Shaping a minibinder for a bacterial ASCH domain

The site on this bacterial ASCH domain-containing protein posed a problem of mixed chemistry. Aromatic and aliphatic side chains lay among many glutamates and aspartates, so a binder had to cover greasy surface without stripping water from carboxylates and leaving them unpaired. All structures and binding changes described here were predicted by a model, not measured at the bench.

The target sequence was: MNSRRNSIEIVWSNYLNLIGENESTTKLKYNSWSFGDNKELADELVDIVLRGEKTATTSLYCLYEIENENLPKANDLGIVTDFDGNAKCVIKTNKVSVLPFLEVNAEFAYKEGEGDKSLEYWREGHINFFNRLLKELDMHFSEDMLVVCEEFEIVYK

The starting 85-residue minibinder was: SVNNYVEFSEEEARRFAELVREHFKDVPELSEEEVREQLKKSGIQHQLRAVMRYVYEKYGLPFIELFFLLKEVVGPDEFSLRQRL

Structure prediction before any mutation:
């Protein structure tokens, strides 16, 4: 418990110091996550964020509904970790779009920074990923399902 | 600290095993130790999902209900079904 939170709390404290926020009185909040569903993917994706190649991410809209959770919004702060939970950076969400998966375009796929950065590579990877994710829920991925597309920037690393 | 290896607490493991046994009635064998073994995976999101997958696969219990039980143990801000790529 404590160790899986130590690097995240340290990075958060350092970010607050950077921007002049008092940790004991701040109203700023964050969420933390690693990308993907396995070590190789999580570690690679945070690495391309750190290199400036990945400035966007995609998730399934239906999971926000299932959890009864609010969608992400502009100015939300996130702490991205590697697979093992080591905090690597703080990002700030700049834009959120909700649209059918099949309508995601090449410009957005390029911002996700994966592979050759093509839409075709992006689609194959995401279809495979969403099918794996939904299998555990006894659901099937369909390309007309809504996705949540977030664009972000690093604000601390 | 040299020994700052941290695991999902024994209390959280015990509580989750208890809630699953209480909620489903058909899993009297789910033990605190089983839960702890699955919790040794890295990262809180992956540890919690690994536990849920283990229980889902071994005992055939519905993943979404397990999610809400585990969220009750760890708190609403610690765990999510949402995964970003």
């Amino acid at each position: 418990m404590n160790s899986r939170r130590n690097s995240i709390e340290i990075v958060w404290s350092n970010y607050l110091n950077l921007i002049g926020e008092n940790e004991s009185t701040t109203k700023l909040k964050y969420n933390s996550w690693s990308f993907g569903d396995n070590k190789e993917l999580a570690d690679e994706l945070v690495d391309i964020v750190l290199r400036g190649e990945k400035t966007a991410t995609t998730s399934l809209y239906c999971l926000y509904e299932i959890e009864n959770e609010n969608l992400p919004k502009a100015n939300d702060l996130g702490i991205v970790t590697d697979f093992d939970g080591n905090a690597k950076c703080v990002i700030k969400t700049n834009k959120v779009s909700v649209l059918p998966f099949l309508e995601v375009n090449a410009e957005f796929a390029y911002k996700e920074g994966e592979g050759d950065k093509s839409l075709e590579y992006w689609r194959e990877g995401h279809i495979n990923f969403f099918n794996r994710l939904l299998k555990e829920l006894d659901m099937h991925f369909s390309e007309d399902m809504l996705v949540v597309c977030e664009e972000f920037e690093i604000v601390y690393k | 600290s040299v020994n700052n290896y941290v695991e999902f607490s024994e209390e959280e493991a015990r509580r989750f095993a208890e809630l699953v046994r209480e909620h489903f009635k058909d899993v009297p064998e789910l033990s605190e130790e089983e839960v702890r073994e699955q919790l040794k995976k890295s990262g809180i999101q992956h540890q919690l999902r690994a536990v849920m997958r283990y229980v889902y696969e071994k005992y055939g219990l519905p993943f979404i209900e397990l999610f809400f039980l585990l969220k009750e143990v760890v708190g609403p801000d610690e765990f999510s079904l949402r995964q970003r790529l």

The binder met the target mainly through its third and fourth helices and its C-terminal tail, whose Leu85 rested against target Leu41, Leu45, His126 and Phe129. A script chose the edits, all in the binder, and each mutant was compared with its parent, the best design up to that point.

The first mutant changed His46 to Asn and Met52 to Leu, both in helix 3. His46 had hydrogen-bonded to target Ser34 and lain against Asp37 and Phe83, while Met52 had no lasting contact. Predicted affinity was higher, and this became the parent. Asn46 kept the Ser34 bond and added one to the backbone of target Phe83, although binder Arg49 lost its salt bridge to target Glu136. The new bond may have contributed, but so may Leu52, acting within the binder.

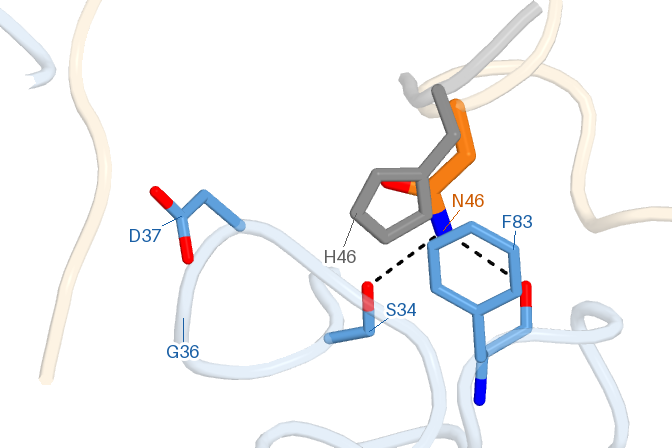
His46 to Asn, with the old side chain in gray, the new one in orange, and target Ser34, Gly36, Asp37 and Phe83 in blue. Dashes in these pictures mark polar contacts in a single prediction; the discussion ignores those that don't recur across predictions.

Next came Asn4 to Ser and, in the tail, Leu81 to Phe. Asn4 had touched target Asn6, and Leu81 had met target Glu67 through packing and a backbone hydrogen bond. The mutant was predicted to bind more weakly. Ser4 only grazed the target, while Phe81 kept the backbone bond but leaned toward target Leu133, Glu136 and Leu137. Perhaps the ring could not sit where leucine had.

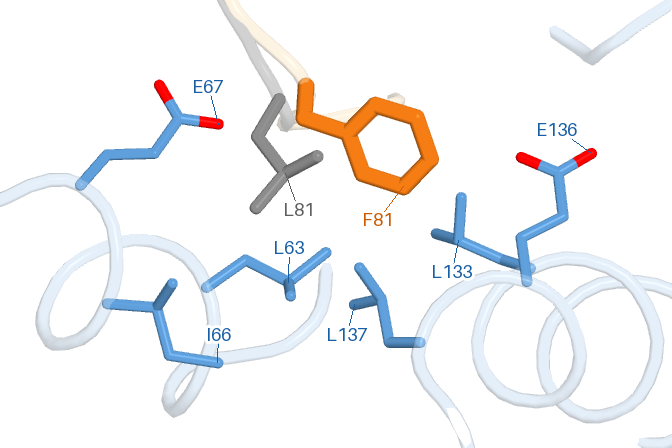
Leu81 to Phe, among target Ile66, Glu67, Leu133, Glu136 and Leu137.

Leu81 to His changed the same neighbor of target Glu67, this time alongside Val2 to Phe at a position with no regular partner. These edits were expected to hurt. The model could not place the binder reliably, so there were no new contacts to interpret.

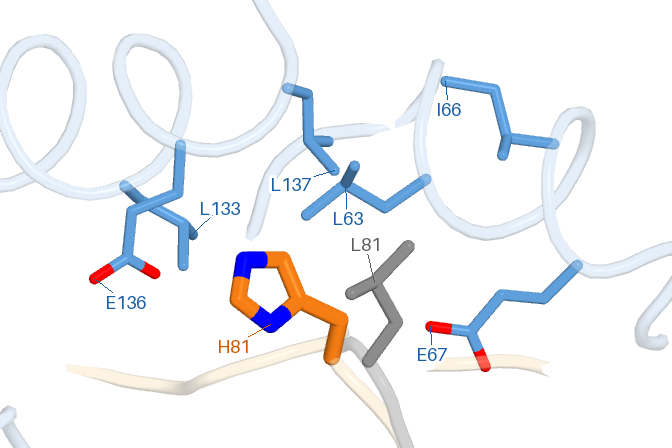
Leu81 to His, with target Leu63, Ile66, Glu67 and Leu137.

Leu81 to Arg was then paired with Arg53 to Lys, where the arginine on helix 3 had formed a salt bridge with target Glu136. Predicted affinity was far lower, again with no trustworthy placement. Every replacement of Leu81 had come with another edit, but together they suggested that its branched, nonpolar shape mattered, even beside an acid.

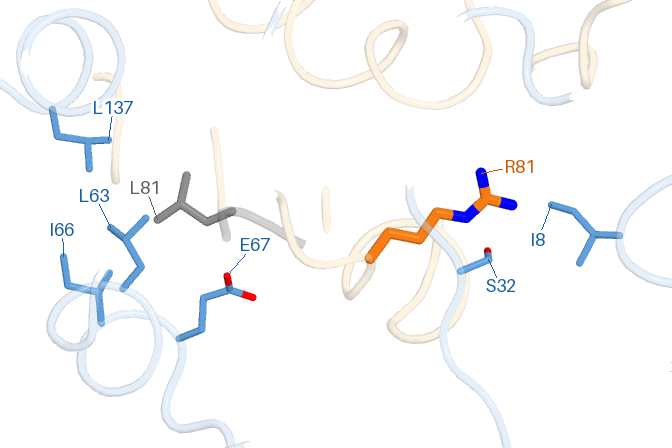
Leu81 to Arg, laid onto the parent's pose, with target Leu63, Ile66, Glu67 and Leu137.

Another mutant combined Lys71 to Glu, Ser80 to Asp and Arg84 to Tyr. Lys71 on helix 4 had paired with target Glu67 and Glu69, and Ser80 had hydrogen-bonded to that same Glu67. Arg84 had lain against target Trp33, Phe35 and Thr57 while bridging to Glu150. By the model, this mutant was far less likely to bind. Its position was uncertain, but repulsion was a plausible cause, since the edits put carboxylates where the parent faced glutamates.

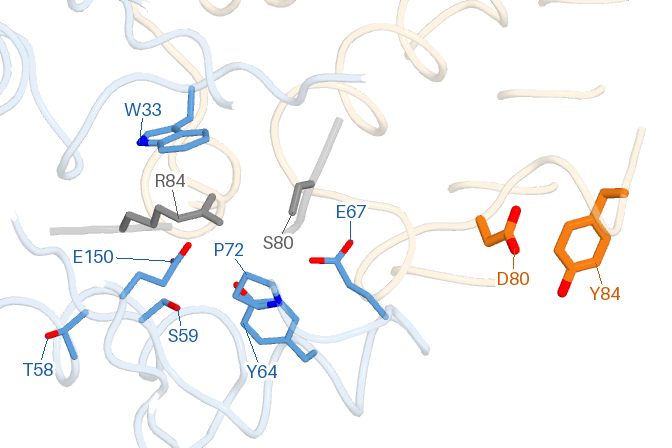
Arg84 to Tyr and Ser80 to Asp, laid onto the parent's pose, with target Trp33, Tyr64, Glu67 and Glu150.

Tyr5 to Leu, Arg82 to Ile and Arg84 to Met were tried together. Tyr5 had only brushed the target, Arg82 had bonded to target Glu67 while touching Leu63, Tyr64 and Glu69, and Arg84 had bridged to target Glu150. Predicted affinity was about unchanged, and the parent stayed. Both salt bridges disappeared, yet Ile82 retained most of the packing and Met84 still lay against target Trp33 and Phe35. Filling these places seemed to matter more than charge.

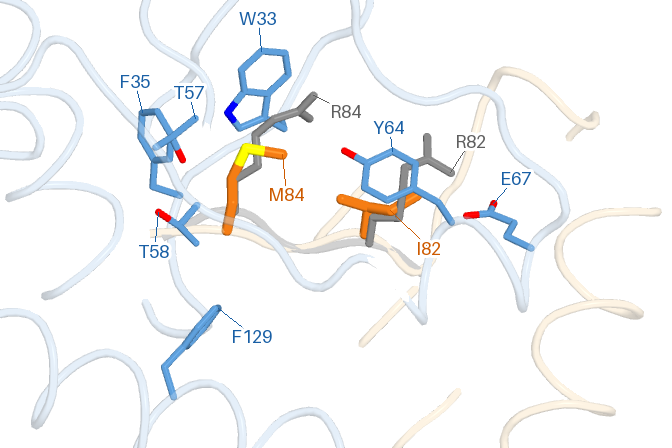
Arg84 to Met and Arg82 to Ile, with target Trp33, Phe35, Tyr64 and Glu67.

The next edits were Ser42 to Gly, in the loop before helix 3, and Tyr56 to Lys, within that helix. Ser42 had touched target Phe83, while Tyr56 had rested on target Glu136 and hydrogen-bonded to Asp138. This mutant was predicted to bind much more tightly and became the parent. Lys56 formed a salt bridge with target Asp138, and Gly42 just skimmed target Phe83 and Asp84. Binder Arg49 regained target Glu136 and binder Phe68 reached target Ile66, though binder Ser80 lost its hydrogen bond. Lysine probably suited the acidic patch, and glycine may have let the loop settle, but this mutant could not separate the two.

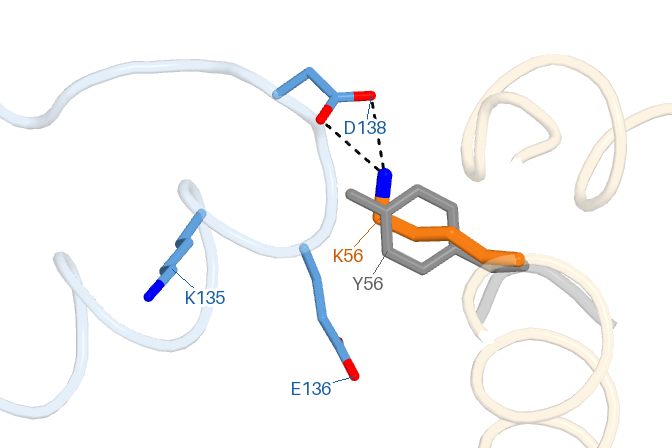
Tyr56 to Lys, beside target Lys135, Glu136 and Asp138.

On that parent came Glu7 to Phe, Arg53 to Lys and Phe68 to Ile. Glu7 had no persistent partner, Arg53 had paired with target Glu136, and Phe68 on helix 4 had covered target Ile66. The result was expected to be a much weaker binder. Lys53 kept its salt bridge, but binder Arg49 lost its own, and neither Phe7 nor Ile68 engaged the target. The lost packing and a looser hold on target Glu136 could both have been responsible.

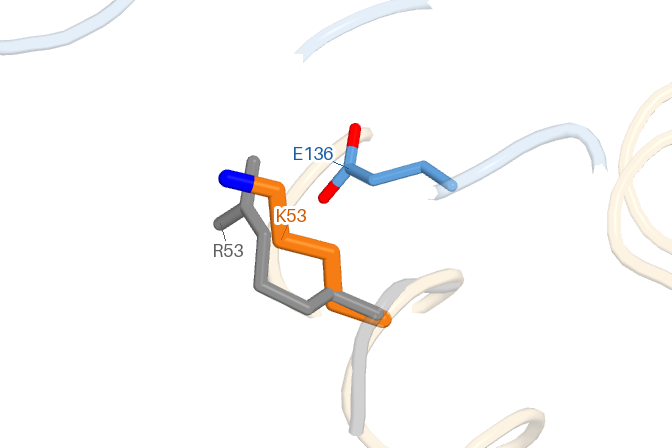
Arg53 to Lys, facing target Glu136.

Phe63 to Lys and Gln83 to Asn altered helix 4 and the tail. Phe63 had lain on target Glu136 and Leu137, while Gln83 had touched target Phe129 and Leu133 and bonded to the Gly36 backbone. Predicted affinity was lower. Asn83 preserved those contacts, and Lys63 gained a salt bridge to target Glu136 as binder Arg49 lost one. The mutant may simply have traded ion pairs while giving up a useful ring.

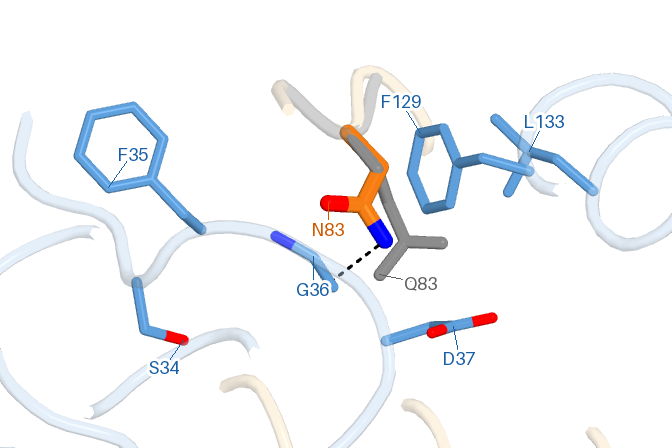
Gln83 to Asn, with target Gly36, Phe129 and Leu133.

The same ring over target Glu136 and Leu137 was changed by Phe63 to Gln, together with Glu78 to Asp at a loop position without stable contacts. The pair was expected to hurt. Asp78 made new hydrogen bonds to target Ser32, but Gln63 held only target Leu137. Binder Ile64 and Phe68 lost packing, and binder Arg49 lost its salt bridge. The new polar contacts apparently did not make up for loosening helix 4.

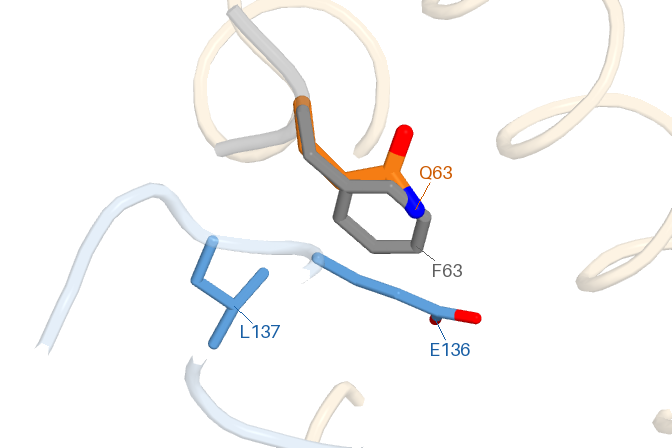
Phe63 to Gln, beside target Glu136 and Leu137.

Asn4 to Asp, Gln45 to Ser and Phe68 to Ser followed. Asn4 had grazed target Asn6 and Glu9, Gln45 on helix 3 had bonded to the backbone of target Ser32, and Phe68 had met target Ile66. The model made this mutant less likely to bind. None of the new residues held a contact, although binder Gly42 gained a backbone bond to target Asp84. The serines were probably too short to reach the old partners.

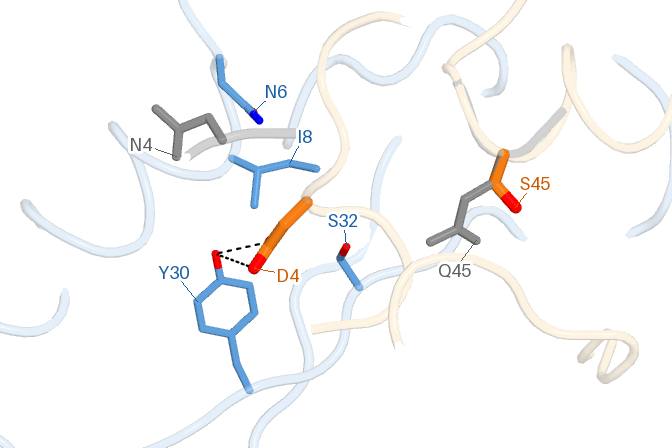
Asn4 to Asp and Gln45 to Ser, with the parent laid onto the new pose near target Asn6, Ile8, Tyr30 and Ser32.

Val6 to Leu changed an unengaged loop residue, while Asn46 to His restored the original side chain next to target Ser34 and Phe83. The mutant was predicted to bind about as well as the parent, which was retained. Leu6 touched target Met1, and His46 kept the bond to target Ser34 but not the one to the Phe83 backbone. That extra bond therefore looked dispensable in this setting.

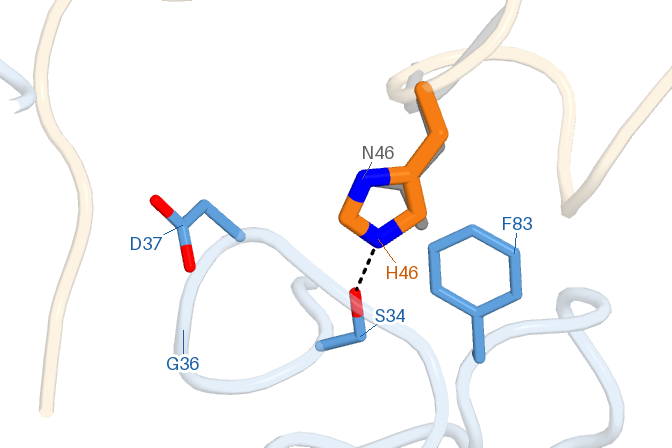
Asn46 to His, with target Ser34, Gly36, Asp37 and Phe83.

Another mutant carried Lys56 to Met, Phe68 to Tyr and Gln83 to Ile, replacing residues that had engaged target Asp138, Ile66 and the Gly36 backbone, respectively. Predicted affinity fell steeply. Tyr68 bonded to the backbone of target Ile66, but Met56 lost the salt bridge and Ile83 the hydrogen bond. Binder Gln45 and Asn46 also lost bonds to target Ser32 and Ser34. The cost was plausibly spread over these polar contacts.

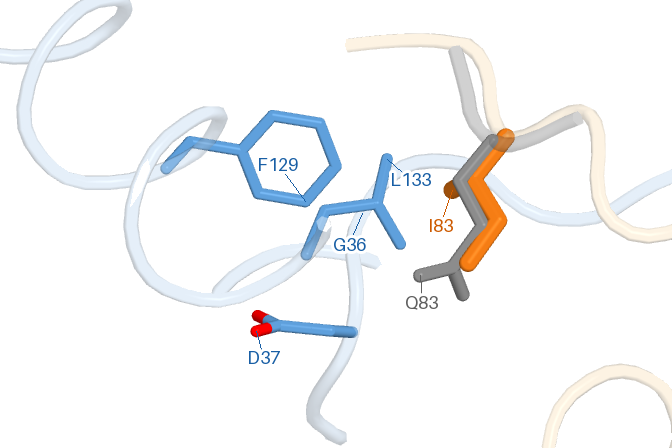
Gln83 to Ile, with target Gly36, Asp37, Phe129 and Leu133.

Leu30 to Val and Gly42 to Ser both lay in loops. Leu30 had made no consistent contact, and Gly42 had lightly touched target Phe83 and Asp84. This mutant was predicted to bind far more weakly. Val30 stayed unengaged, Ser42 pressed on target Phe83 again, and binder Phe68 left target Ile66. Glycine may have allowed a backbone shape that seated the binder better, although Val30 could have disturbed the fold.

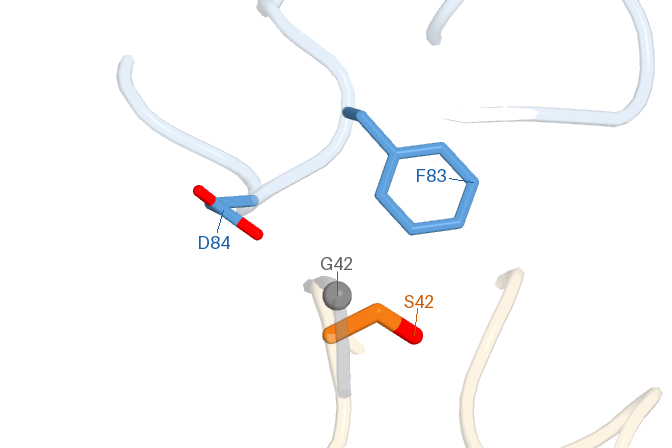
Gly42 to Ser, next to target Phe83 and Asp84.

Lys56 to Val came with Ile64 to Phe. The lysine had paired with target Asp138, and Ile64 on helix 4 had touched target Ile66 and Leu137. These edits were expected to hurt badly. Phe64 kept its neighbors and added target Met139, but Val56 had no partner, and binder Gln45, Phe68 and Gln83 lost contacts. Removing the lysine was again a likely cause, though the bulkier ring might also have shifted the helix.

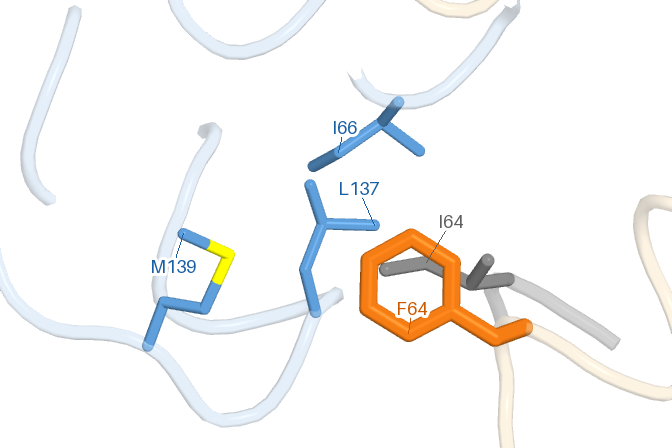
Ile64 to Phe, among target Ile66, Leu137 and Met139.

Gly42 to Ser and Asn46 to His then returned two neighbors of target Phe83 to their starting identities. Predicted affinity was much lower. Both new residues touched that ring, His46 still bonded to target Ser34, and binder Gln83 lost its bond to target Gly36. These modest changes hardly explained the size of the drop. Still, His46 had been tolerated earlier and both returns to Ser42 had fared poorly, which pointed to the loss of glycine.

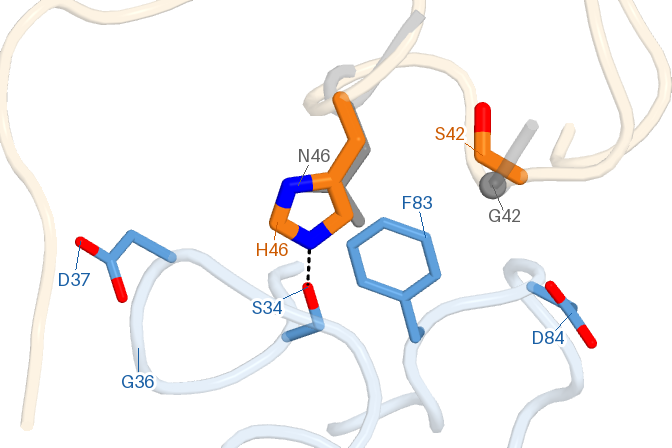
Asn46 to His and Gly42 to Ser, with target Ser34, Asp37, Phe83 and Asp84.

Tyr5 to Phe, Val6 to Leu and Glu78 to Arg changed loop residues that had no sustained contact in the parent. They were expected neither to help nor to hurt, and were not kept. The new side chains were equally unengaged, which probably explained why even a charge reversal was tolerated.

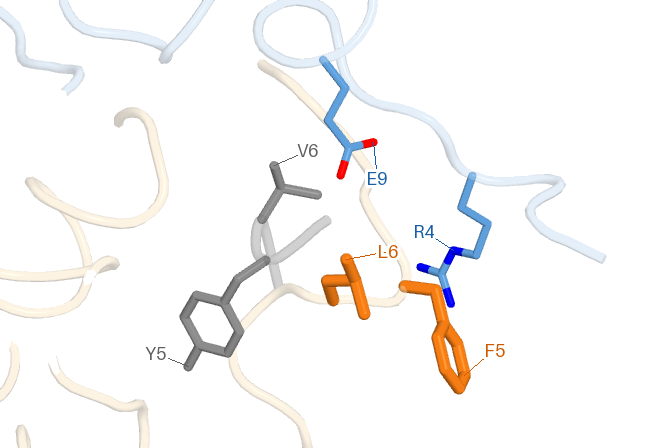
Val6 to Leu and Tyr5 to Phe, with the parent laid onto the new pose near target Arg4 and Glu9.

Glu32 to Val was combined with Phe63 to Tyr and Arg84 to Tyr. Glu32 on helix 2 had no target partner, Phe63 had covered target Glu136 and Leu137, and Arg84 had met target Trp33, Phe35, Thr57 and Glu150. The mutant was expected to be a stronger binder and was kept. Val32 made no contact, and Tyr63 retained the ring's neighbors. Tyr84 lay against target Trp33, Phe35 and Ser59, keeping the backbone bond to target Gly36 but not the salt bridge. Aromatic packing may have repaid that loss, although no edit was isolated. The result also suggested that the acidic edits had caused the earlier trouble in a Tyr84 mutant.

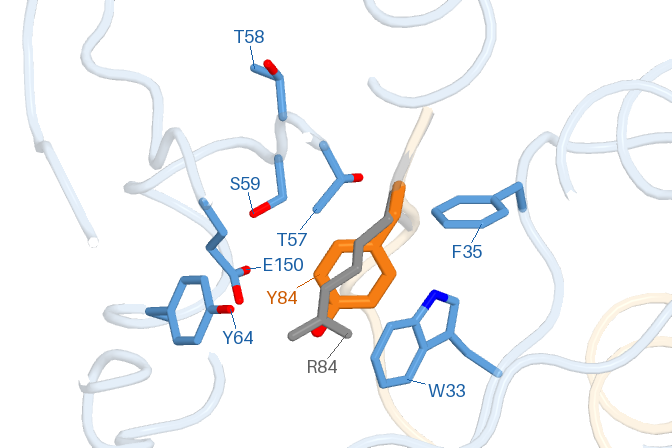
Arg84 to Tyr, with target Trp33, Phe35, Ser59 and Glu150.

That mutant was the best design overall, with a confidently modelled interface and a predicted affinity far above that of the start. It carried Glu32 to Val, Ser42 to Gly, His46 to Asn, Met52 to Leu, Tyr56 to Lys, Phe63 to Tyr and Arg84 to Tyr.

Its sequence was: SVNNYVEFSEEEARRFAELVREHFKDVPELSVEEVREQLKKGGIQNQLRAVLRYVKEKYGLPYIELFFLLKEVVGPDEFSLRQYL

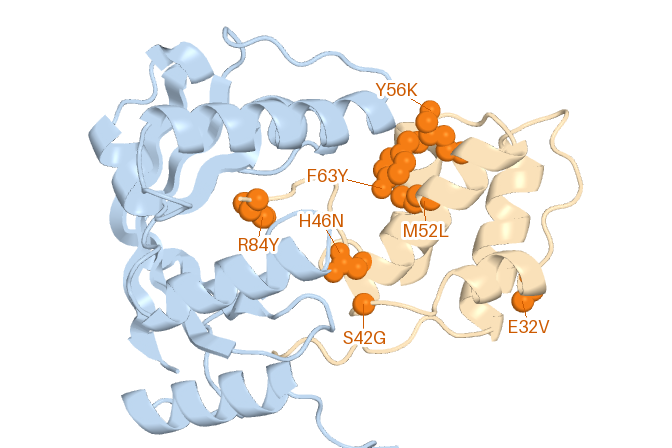
The final complex, with the target in pale blue, the binder in pale orange, and side chains that differ from the start as orange spheres.

Against this target, the predictions favored a tail held by backbone hydrogen bonds and well-fitted side chains. That meant leucine at binder position 81, a glutamine at 83 reaching target Gly36, and enough bulk at 82 and 84 to pack, with positive charge apparently optional at both. Binder Leu85 was extensively engaged but never varied. On helix 4, the preferred designs had an aromatic ring at 63, with Ile64 and Phe68 covering the surface around target Ile66 and Leu137.

Around that packing, the predictions favored binder Arg53, Lys56 and Lys71 opposite target Glu136, Asp138 and the Glu67 and Glu69 pair. They also favored glycine at binder position 42 and side chains at 45 and 46 able to hydrogen-bond to target Ser32 and Ser34. The changes to avoid were placing acids opposite target Glu67, removing the charge at binder position 56, losing the rings at 63 or 68, and replacing Leu81 or Gly42. Because the edits always came in groups, these preferences remained inferences, firmest where several mutants agreed.